# Reshaping a nanobody against Treponema denticola isoprenyl transferase

Our target is isoprenyl transferase from Treponema denticola: MSDELKHIAIVMDGNGRWAKKRGLPRSMGHKEGLNTVKRITKAVSDLGIPYITLYIFSTENWKRTEAEVGFLMGLIKQHLKAELKFYADNNIRIEHIGNLSGLPQDIQDEINSVRDKTSAYTGTAIVLGINYGAHDEILRAIKKLNSDELASINEESFSLKLDTGKIPPVDLLIRTGGEKRLSNFLLWQSAYAELYFTDTLWPDWTVENLYEAIEDYKKRNRRYGNA

Our starting binder is this nanobody: EVQLVESGGGLVQAGGSLRLFCAASGFTVSVANVAWLRQAPGKRREWVATIDFNGSTYYADSVKDRFTISRDNAKNTVSLQMNSLKPEDTAIYFCARVRGGRLGRSVSGVMYWGQGTQVTVSS

This is the structural model for those sequences.
Amino acid sequence: MSDELKHIAIVMDGNGRWAKKRGLPRSMGHKEGLNTVKRITKAVSDLGIPYITLYIFSTENWKRTEAEVGFLMGLIKQHLKAELKFYADNNIRIEHIGNLSGLPQDIQDEINSVRDKTSAYTGTAIVLGINYGAHDEILRAIKKLNSDELASINEESFSLKLDTGKIPPVDLLIRTGGEKRLSNFLLWQSAYAELYFTDTLWPDWTVENLYEAIEDYKKRNRRYGNA
Amino acid sequence: EVQLVESGGGLVQAGGSLRLFCAASGFTVSVANVAWLRQAPGKRREWVATIDFNGSTYYADSVKDRFTISRDNAKNTVSLQMNSLKPEDTAIYFCARVRGGRLGRSVSGVMYWGQGTQVTVSS
Repeated sequence: MSDELKHIAIVMDGNGRWAKKRGLPRSMGHKEGLNTVKRITKAVSDLGIPYITLYIFSTENWKRTEAEVGFLMGLIKQHLKAELKFYADNNIRIEHIGNLSGLPQDIQDEINSVRDKTSAYTGTAIVLGINYGAHDEILRAIKKLNSDELASINEESFSLKLDTGKIPPVDLLIRTGGEKRLSNFLLWQSAYAELYFTDTLWPDWTVENLYEAIEDYKKRNRRYGNA
Repeated sequence: EVQLVESGGGLVQAGGSLRLFCAASGFTVSVANVAWLRQAPGKRREWVATIDFNGSTYYADSVKDRFTISRDNAKNTVSLQMNSLKPEDTAIYFCARVRGGRLGRSVSGVMYWGQGTQVTVSS
């Protein structure tokens, strides 16, 4: 039971570089990256993995140009609307982590709408990290504590104050695109995660690559936890 | 190309045992959910047992404690050990790659079917 793969987290890096290699604008790399998101989330759903968390838009991404931020927000909104049938067909729930109130109102409304429409589904949850950063999340969680809760605080009760709430800890954290760092993603929740880094850019990532990462995860657990 | 090929079927007396094998190609059983399903004469296909990609096993009530599903990652095979066989276990047995969760314990969750192997239990 402790070796069960319940939660995959992905830092989806490389969209910009994918586009640059092809002489395309960064916006096209982001668009192609959404095709990869659909392929990978379908495969995760087919396997029956309870949770997949995606690092879609970080608190640091506000430093990008207004044009790029606007394009990304529009792309998120359009994608969530377009994928309602995909979620229904696969019994997929949509959840959100991050500072929701910091997003444009139409984006907040769309996220809340898709969460509500999918809340009764019992399959894989896709957890959308939008306006997410672990430092911000931890600070917001601290601010939710009253003095009684603080006096009796422990790892479990604090975890329930985080955006992830009752979502289990991360088992496997994948980062595409060549960098080997967490970039403020799920720092608390990844304390015991297996880390999987690959040079492959996100738009080029395949279902077969996902299976390789899962196989690698299973080999680590068998040697480390039970050898 | 995903293929599942069943073997080990045959005729056995009630109370006897039989072991079915499923050879998988085009995918790795250790990163898949694999099930056995069966179809008795004149009946609908029904789920029998599943081993999920985590290695957890599940059984239909009618076969629980008599059947054991297992996986051999080195051979890329899944097997079904069937003990204490009854005439009502007579069926064509199918190996299948299935979706995870509750869908992987039903006919509706089958992604790929094997061709089937006949098991006949005489009284």

Numbering runs sequentially along each chain, with no antibody scheme. All structures and outcomes here are computed predictions rather than measurements.

Let's look at the site. In the binder's CDR1, S30 hydrogen-bonds to target E215 and K218, V31 rests against Y211, I214 and E215, and N33 bonds to the backbone of D46 and L47. In CDR2, F53 sits among target L5, L47 and I49, while N54 meets E4 and bonds to the L5 backbone. In CDR3, R97 bonds to target Y211, R99 forms a salt bridge with D46, and M111 leans on D46.

Each step makes replacements in the best binder so far, which I call the template.

## V31H and F53Y

Relative to the template, V31H with F53Y is predicted to disfavor complex formation. H31 keeps target Y211 and E215 but loses I214, while Y53 trades L5 for I214. Next door, binder S30 loses its hydrogen bonds. These more polar side chains may suit the hydrophobic patch poorly, though we can't separate their effects. We keep the starting design.

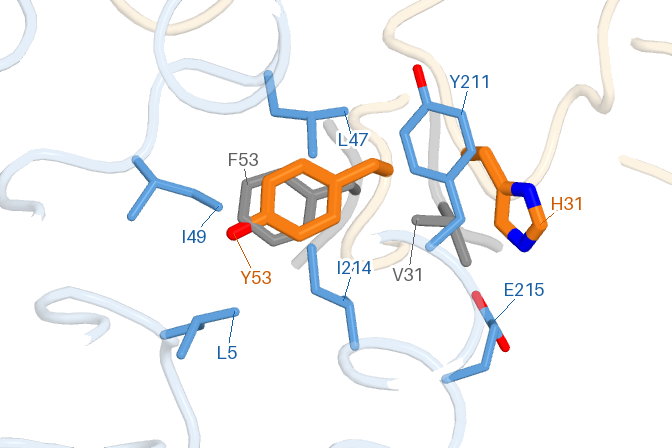
V31H and F53Y near target L5, L47, Y211 and I214, with old side chains gray, new ones orange and target residues blue. These views use one predicted model apiece and draw its polar contacts as dashes; the discussion ignores those that don't recur across predictions.

## D52N and N54L

The way I read the prediction, D52N with N54L is a slight gain for binding. Position 52 has no steady target contact either way. L54 gives up the bond to the target's L5 backbone and lies against both E4 and L5, while target I214 passes from binder V31 to F53. Added nonpolar contact might help, as might removing a negative charge. Both replacements enter the template.

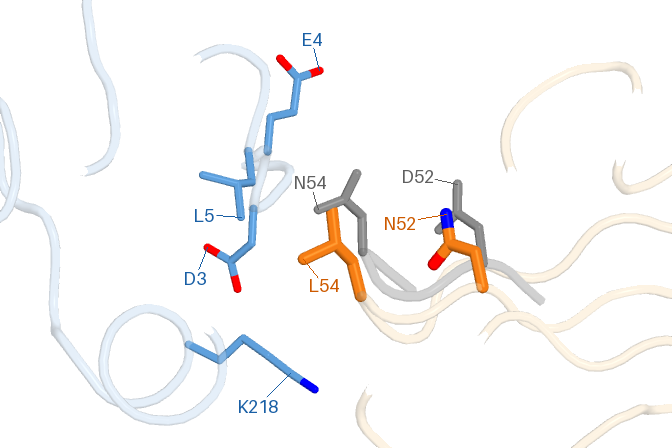
D52N and N54L with target D3, E4, L5 and K218.

## V31K and A32F

What V31K with A32F does to predicted binding is reduce it. K31 retains only target E215, and F32 takes over Y211, where alanine merely grazed L47. The binder's S30 and R97 lose their bonds to E215 and Y211. The extra bulk may unsettle CDR1, despite new contacts elsewhere. The template stays.

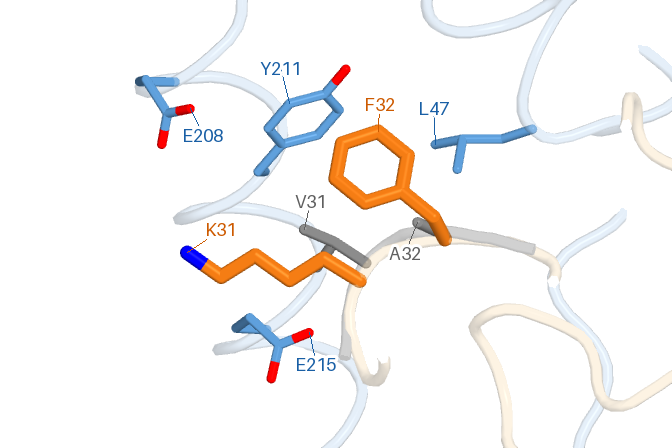
V31K and A32F with target L47, Y211 and E215.

## L54Q and G101N

In the model, L54Q with G101N seems to leave complex formation unaffected. Q54 keeps leucine's contacts with target E4 and L5, and its amide bonds to the L5 backbone. N101, like glycine, only brushes the target. Binder S30 loses E215 and F53 loses L5, perhaps offsetting the new bond. We don't adopt the pair.

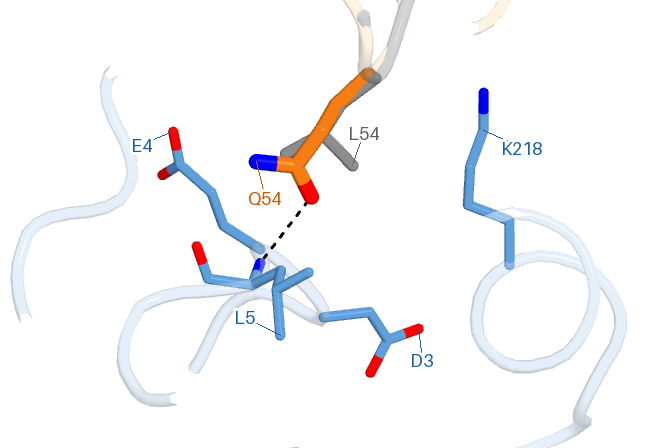
L54Q with target D3, E4, L5 and K218.

## F53Y and L54F

As I see it, F53Y with L54F is probably a loss for predicted binding. Y53 preserves phenylalanine's contacts. F54 leaves target L5 and spreads over M1, D3, E4, Y217 and K218, while binder R97 loses its bond to Y211. Touching more residues need not mean fitting better, and the template stands.

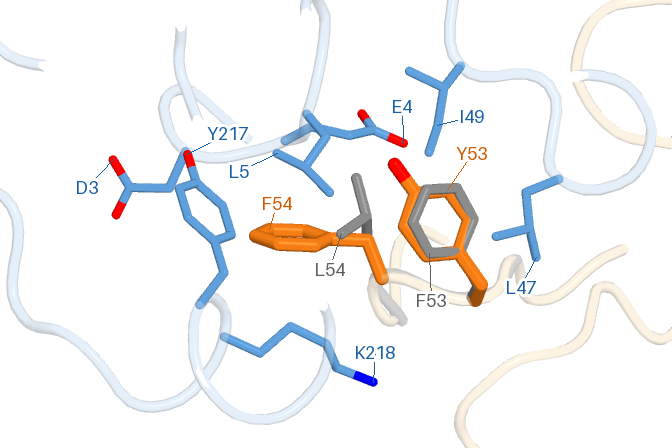
F53Y and L54F with target E4, L5, L47, Y217 and K218.

## L54Q

What L54Q alone does to computed binding is essentially nothing. Glutamine again keeps target E4 and L5 and adds the L5 backbone bond. Binder S56 and R99 also gain bonds, to E4 and N90. Polar groups must shed water to pair up, which may cancel the benefit. The template keeps L54.

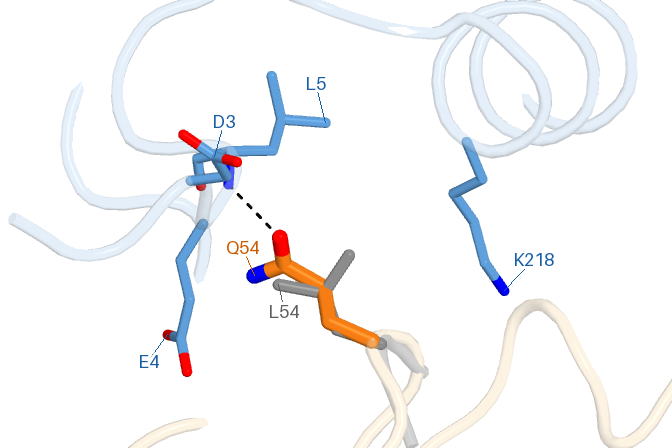
L54Q beside target D3, E4 and L5.

## F53W, L54I and R97V

Relative to the template, F53W, L54I and R97V together are predicted to strongly disfavor complex formation. In the template, these positions cover the hydrophobic patch, E4 and Y211 on the target. The variant can't be placed reliably, so we have no new contacts to compare. Tryptophan may be too large, but any of the three could be responsible. We discard them.

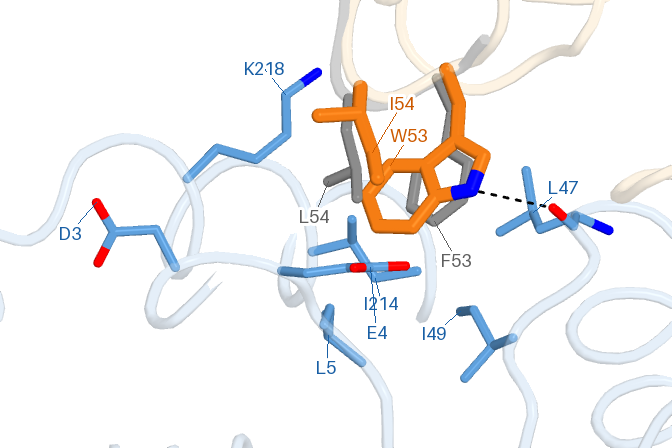
F53W and L54I with target L5, L47, I49 and I214.

## F53Y and R102S

To my eye, F53Y with R102S is a non-event for predicted binding. Y53 loses target L5 but keeps L47, I49, I214 and its backbone bond to K218. S102 gives up only a glancing contact with T122. Tyrosine seems tolerable in this company, but the template is unchanged.

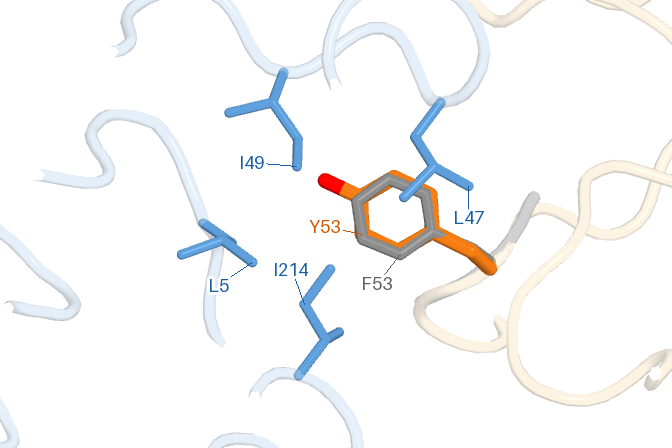
F53Y among target L5, L47, I49 and I214.

## L54I and R97L

What L54I with R97L does to modelled binding is weaken it. I54 keeps target L5 and exchanges E4 for K218. L97 cannot make arginine's bond to Y211 and finds no steady partner. Binder N33 and M111 also let go of D46, so the cost may be spread across the interface. Neither replacement is kept.

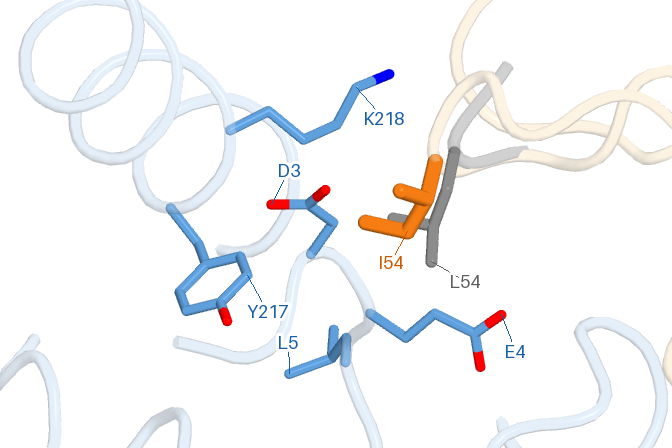
L54I with target E4, L5 and K218.

## R102P

Compared with the template, R102P seems to leave predicted complex formation unaffected. Arginine only skims target T122, and proline has no lasting contact. Elsewhere, binder L54 shifts from E4 toward S2 and D3, R97 loses Y211, and M111 loses D46. Position 102 looks peripheral, and we keep the template.

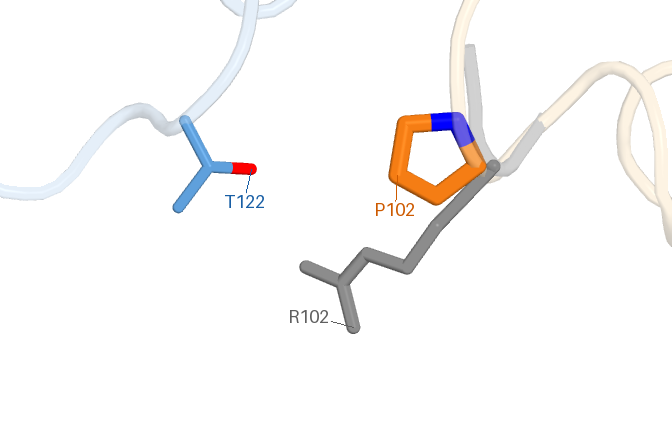
R102P near target T122.

## L54R

The way I see it, L54R is a large loss for predicted binding. Arginine gives up leucine's packing against target L5, yet gains a salt bridge to D3 and bonds to the E4 and L5 backbone. Binder R97 loses Y211, but that also happens harmlessly with R102P. The contacts don't explain so large a drop; perhaps a long, charged side chain is costly near target K218. L54 stays.

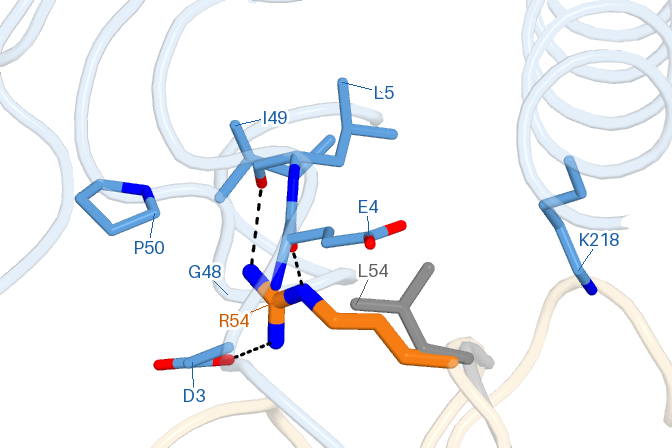
L54R with target D3, E4, L5 and K218.

## V31R

What V31R does to expected binding is reduce it. Valine rests on target Y211 and E215; arginine keeps Y211 and forms salt bridges with E208 and E215. But binder S30 loses its bonds to E215 and K218. Surface salt bridges often pay little, and these may not cover the disturbance to the loop. We retain the template.

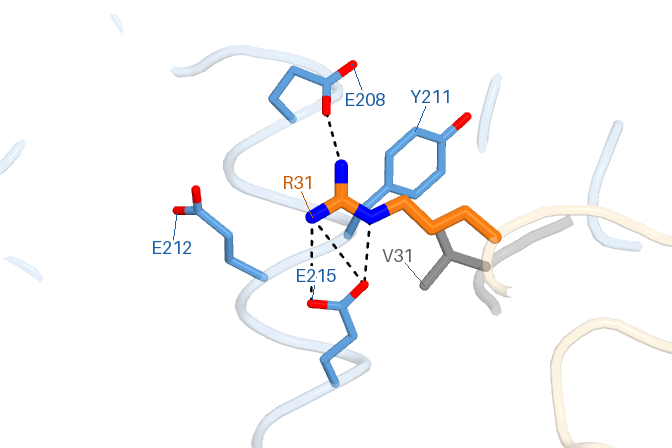
V31R with target E208, Y211 and E215.

## V31M

Relative to the template, V31M probably disfavors complex formation in the model. The flexible, nonpolar methionine adds target L47 and I214 to valine's contacts. Meanwhile binder S30, R97 and M111 lose E215, Y211 and D46 respectively. Those losses may outweigh the extra packing, and the template holds.

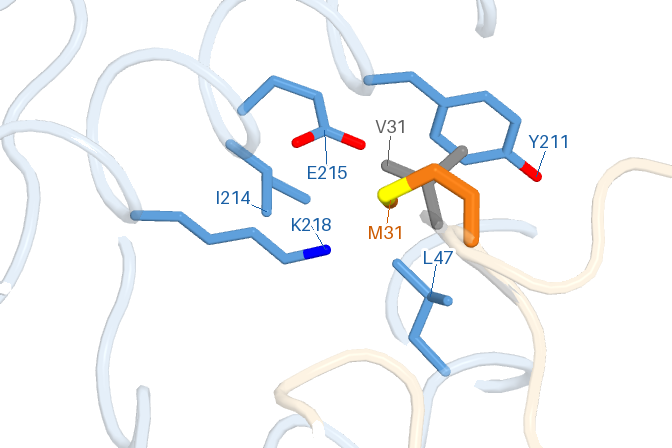
V31M with target L47, Y211, I214 and E215.

## V31M, L54Q and G101N

I read V31M, L54Q and G101N together as a gain for predicted binding. M31 again extends to target L47 and I214. Q54 keeps E4 and L5 and bonds to the backbone of both D3 and L5, while N101 stays marginal. Binder R99 gains packing on D46 and a bond to N90, although S30, N33 and R97 lose bonds.

Recall that V31M alone is probably harmful and the other two together are neutral. The benefit seems to lie in the combination, perhaps because glutamine anchors a pose that suits methionine. All three enter the template.

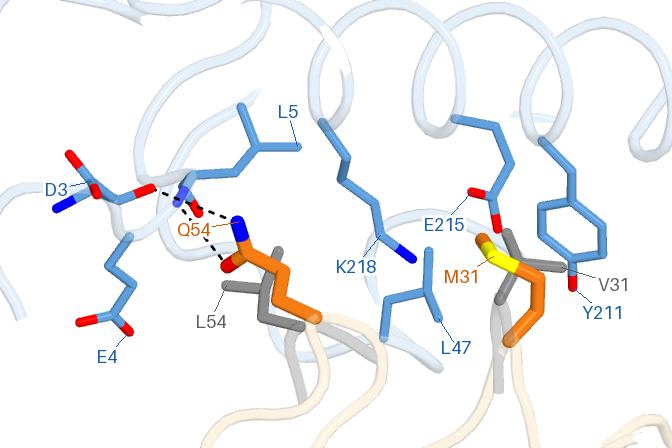
V31M and L54Q with target D3, L5, L47 and Y211.

## T28S, N52T and G104I

What T28S, N52T and G104I do to predicted binding is essentially nothing. None of these positions steadily touches the target, before or after. The pose shifts: binder S30 and N33 regain bonds to E215 and D46, while F53 loses L5 and I214, and Q54 loses D3. The exchange seems to balance, and we keep the template.

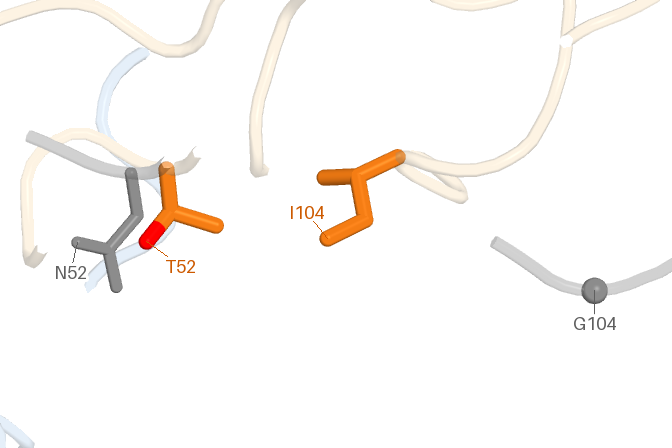
N52T and G104I, with no target residue close enough to draw.

## N52T and G104I

Against the same template, N52T with G104I seems to leave modelled complex formation unaffected. Both positions remain out of steady contact, and the pose shifts with much the same trade. So T28S appears to matter little. We pass over this pair too.

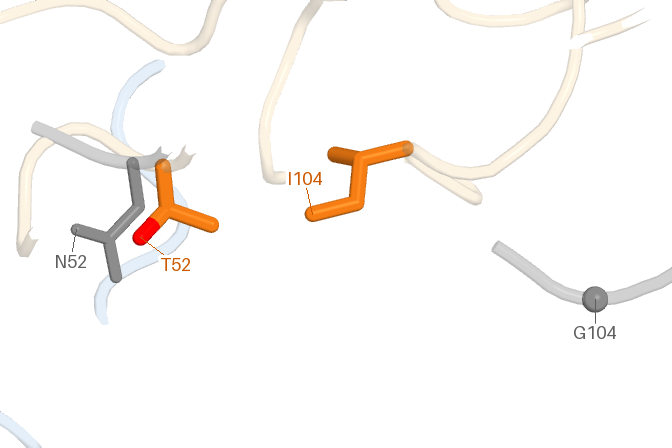
N52T and G104I, again with no target residue within drawing range.

## R99K

The way I see it, R99K is a gain for predicted binding. Arginine has a salt bridge with target D46 and a bond to N90, but sits near the like charge of K42. Lysine loses both the salt bridge and that close approach. It lies against S45 and D46 and bonds to S45 and N90, including the N90 backbone. I infer that its compact charged tip fits this polar spot better, with less repulsion. K99 enters the template.

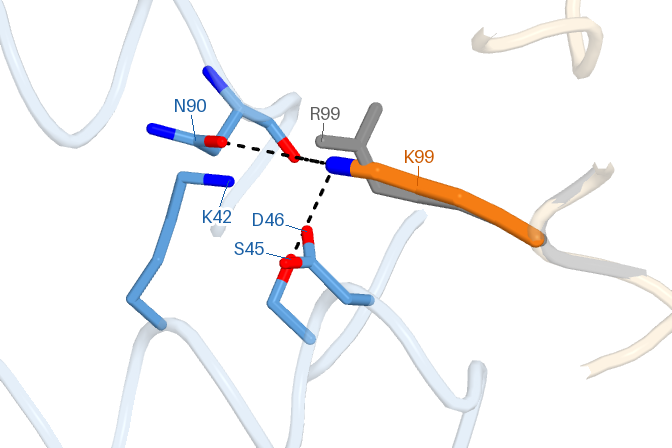
R99K with target K42, S45, D46 and N90.

## V31M, D52N, N54Q, R99K and G101N together

The best design carries these five replacements and is predicted to bind far better than the start, with a confidently modelled interface.

Here is its sequence: EVQLVESGGGLVQAGGSLRLFCAASGFTVSMANVAWLRQAPGKRREWVATINFQGSTYYADSVKDRFTISRDNAKNTVSLQMNSLKPEDTAIYFCARVKGNRLGRSVSGVMYWGQGTQVTVSS

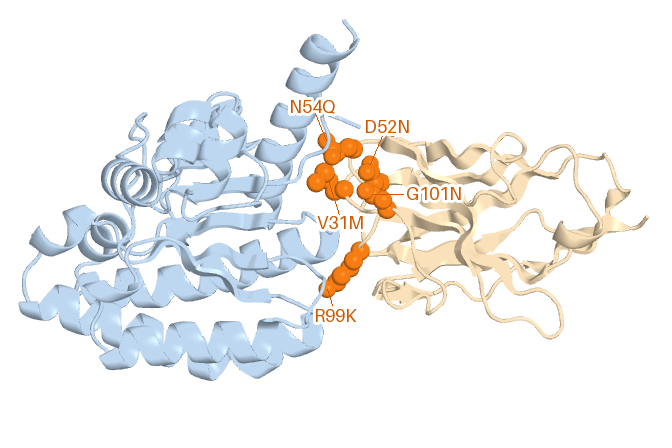
The whole final complex, with the target pale blue, the binder pale orange and side chains that differ from the start as orange spheres.

So what does this target want? The predictions favor a hydrophobic center, with binder F53 against target L5, L47, I49 and I214. Tyrosine there shows no advantage, and the one tryptophan variant, which carries other replacements, fares far worse. At binder position 31 they favor a nonpolar side chain: valine, or methionine when Q54 and N101 accompany it.

Around that center, they favor hydrogen bonds: binder Q54 to the target's D3 and L5 backbone, and K99 to S45 and N90. Binder S30, N33 and M111 add support at K218, L47 and D46, while positions 28, 52, 102 and 104 appear tolerant.

They disfavor arginine at binder positions 31 and 54, even with salt bridges on offer. Variants with histidine or lysine at 31, phenylalanine or isoleucine at 54, or an aliphatic residue at 97 also tend to fall behind, though none of those replacements is isolated. Above all, the predictions favor side chains that fit together, so judge each replacement in the company it will keep.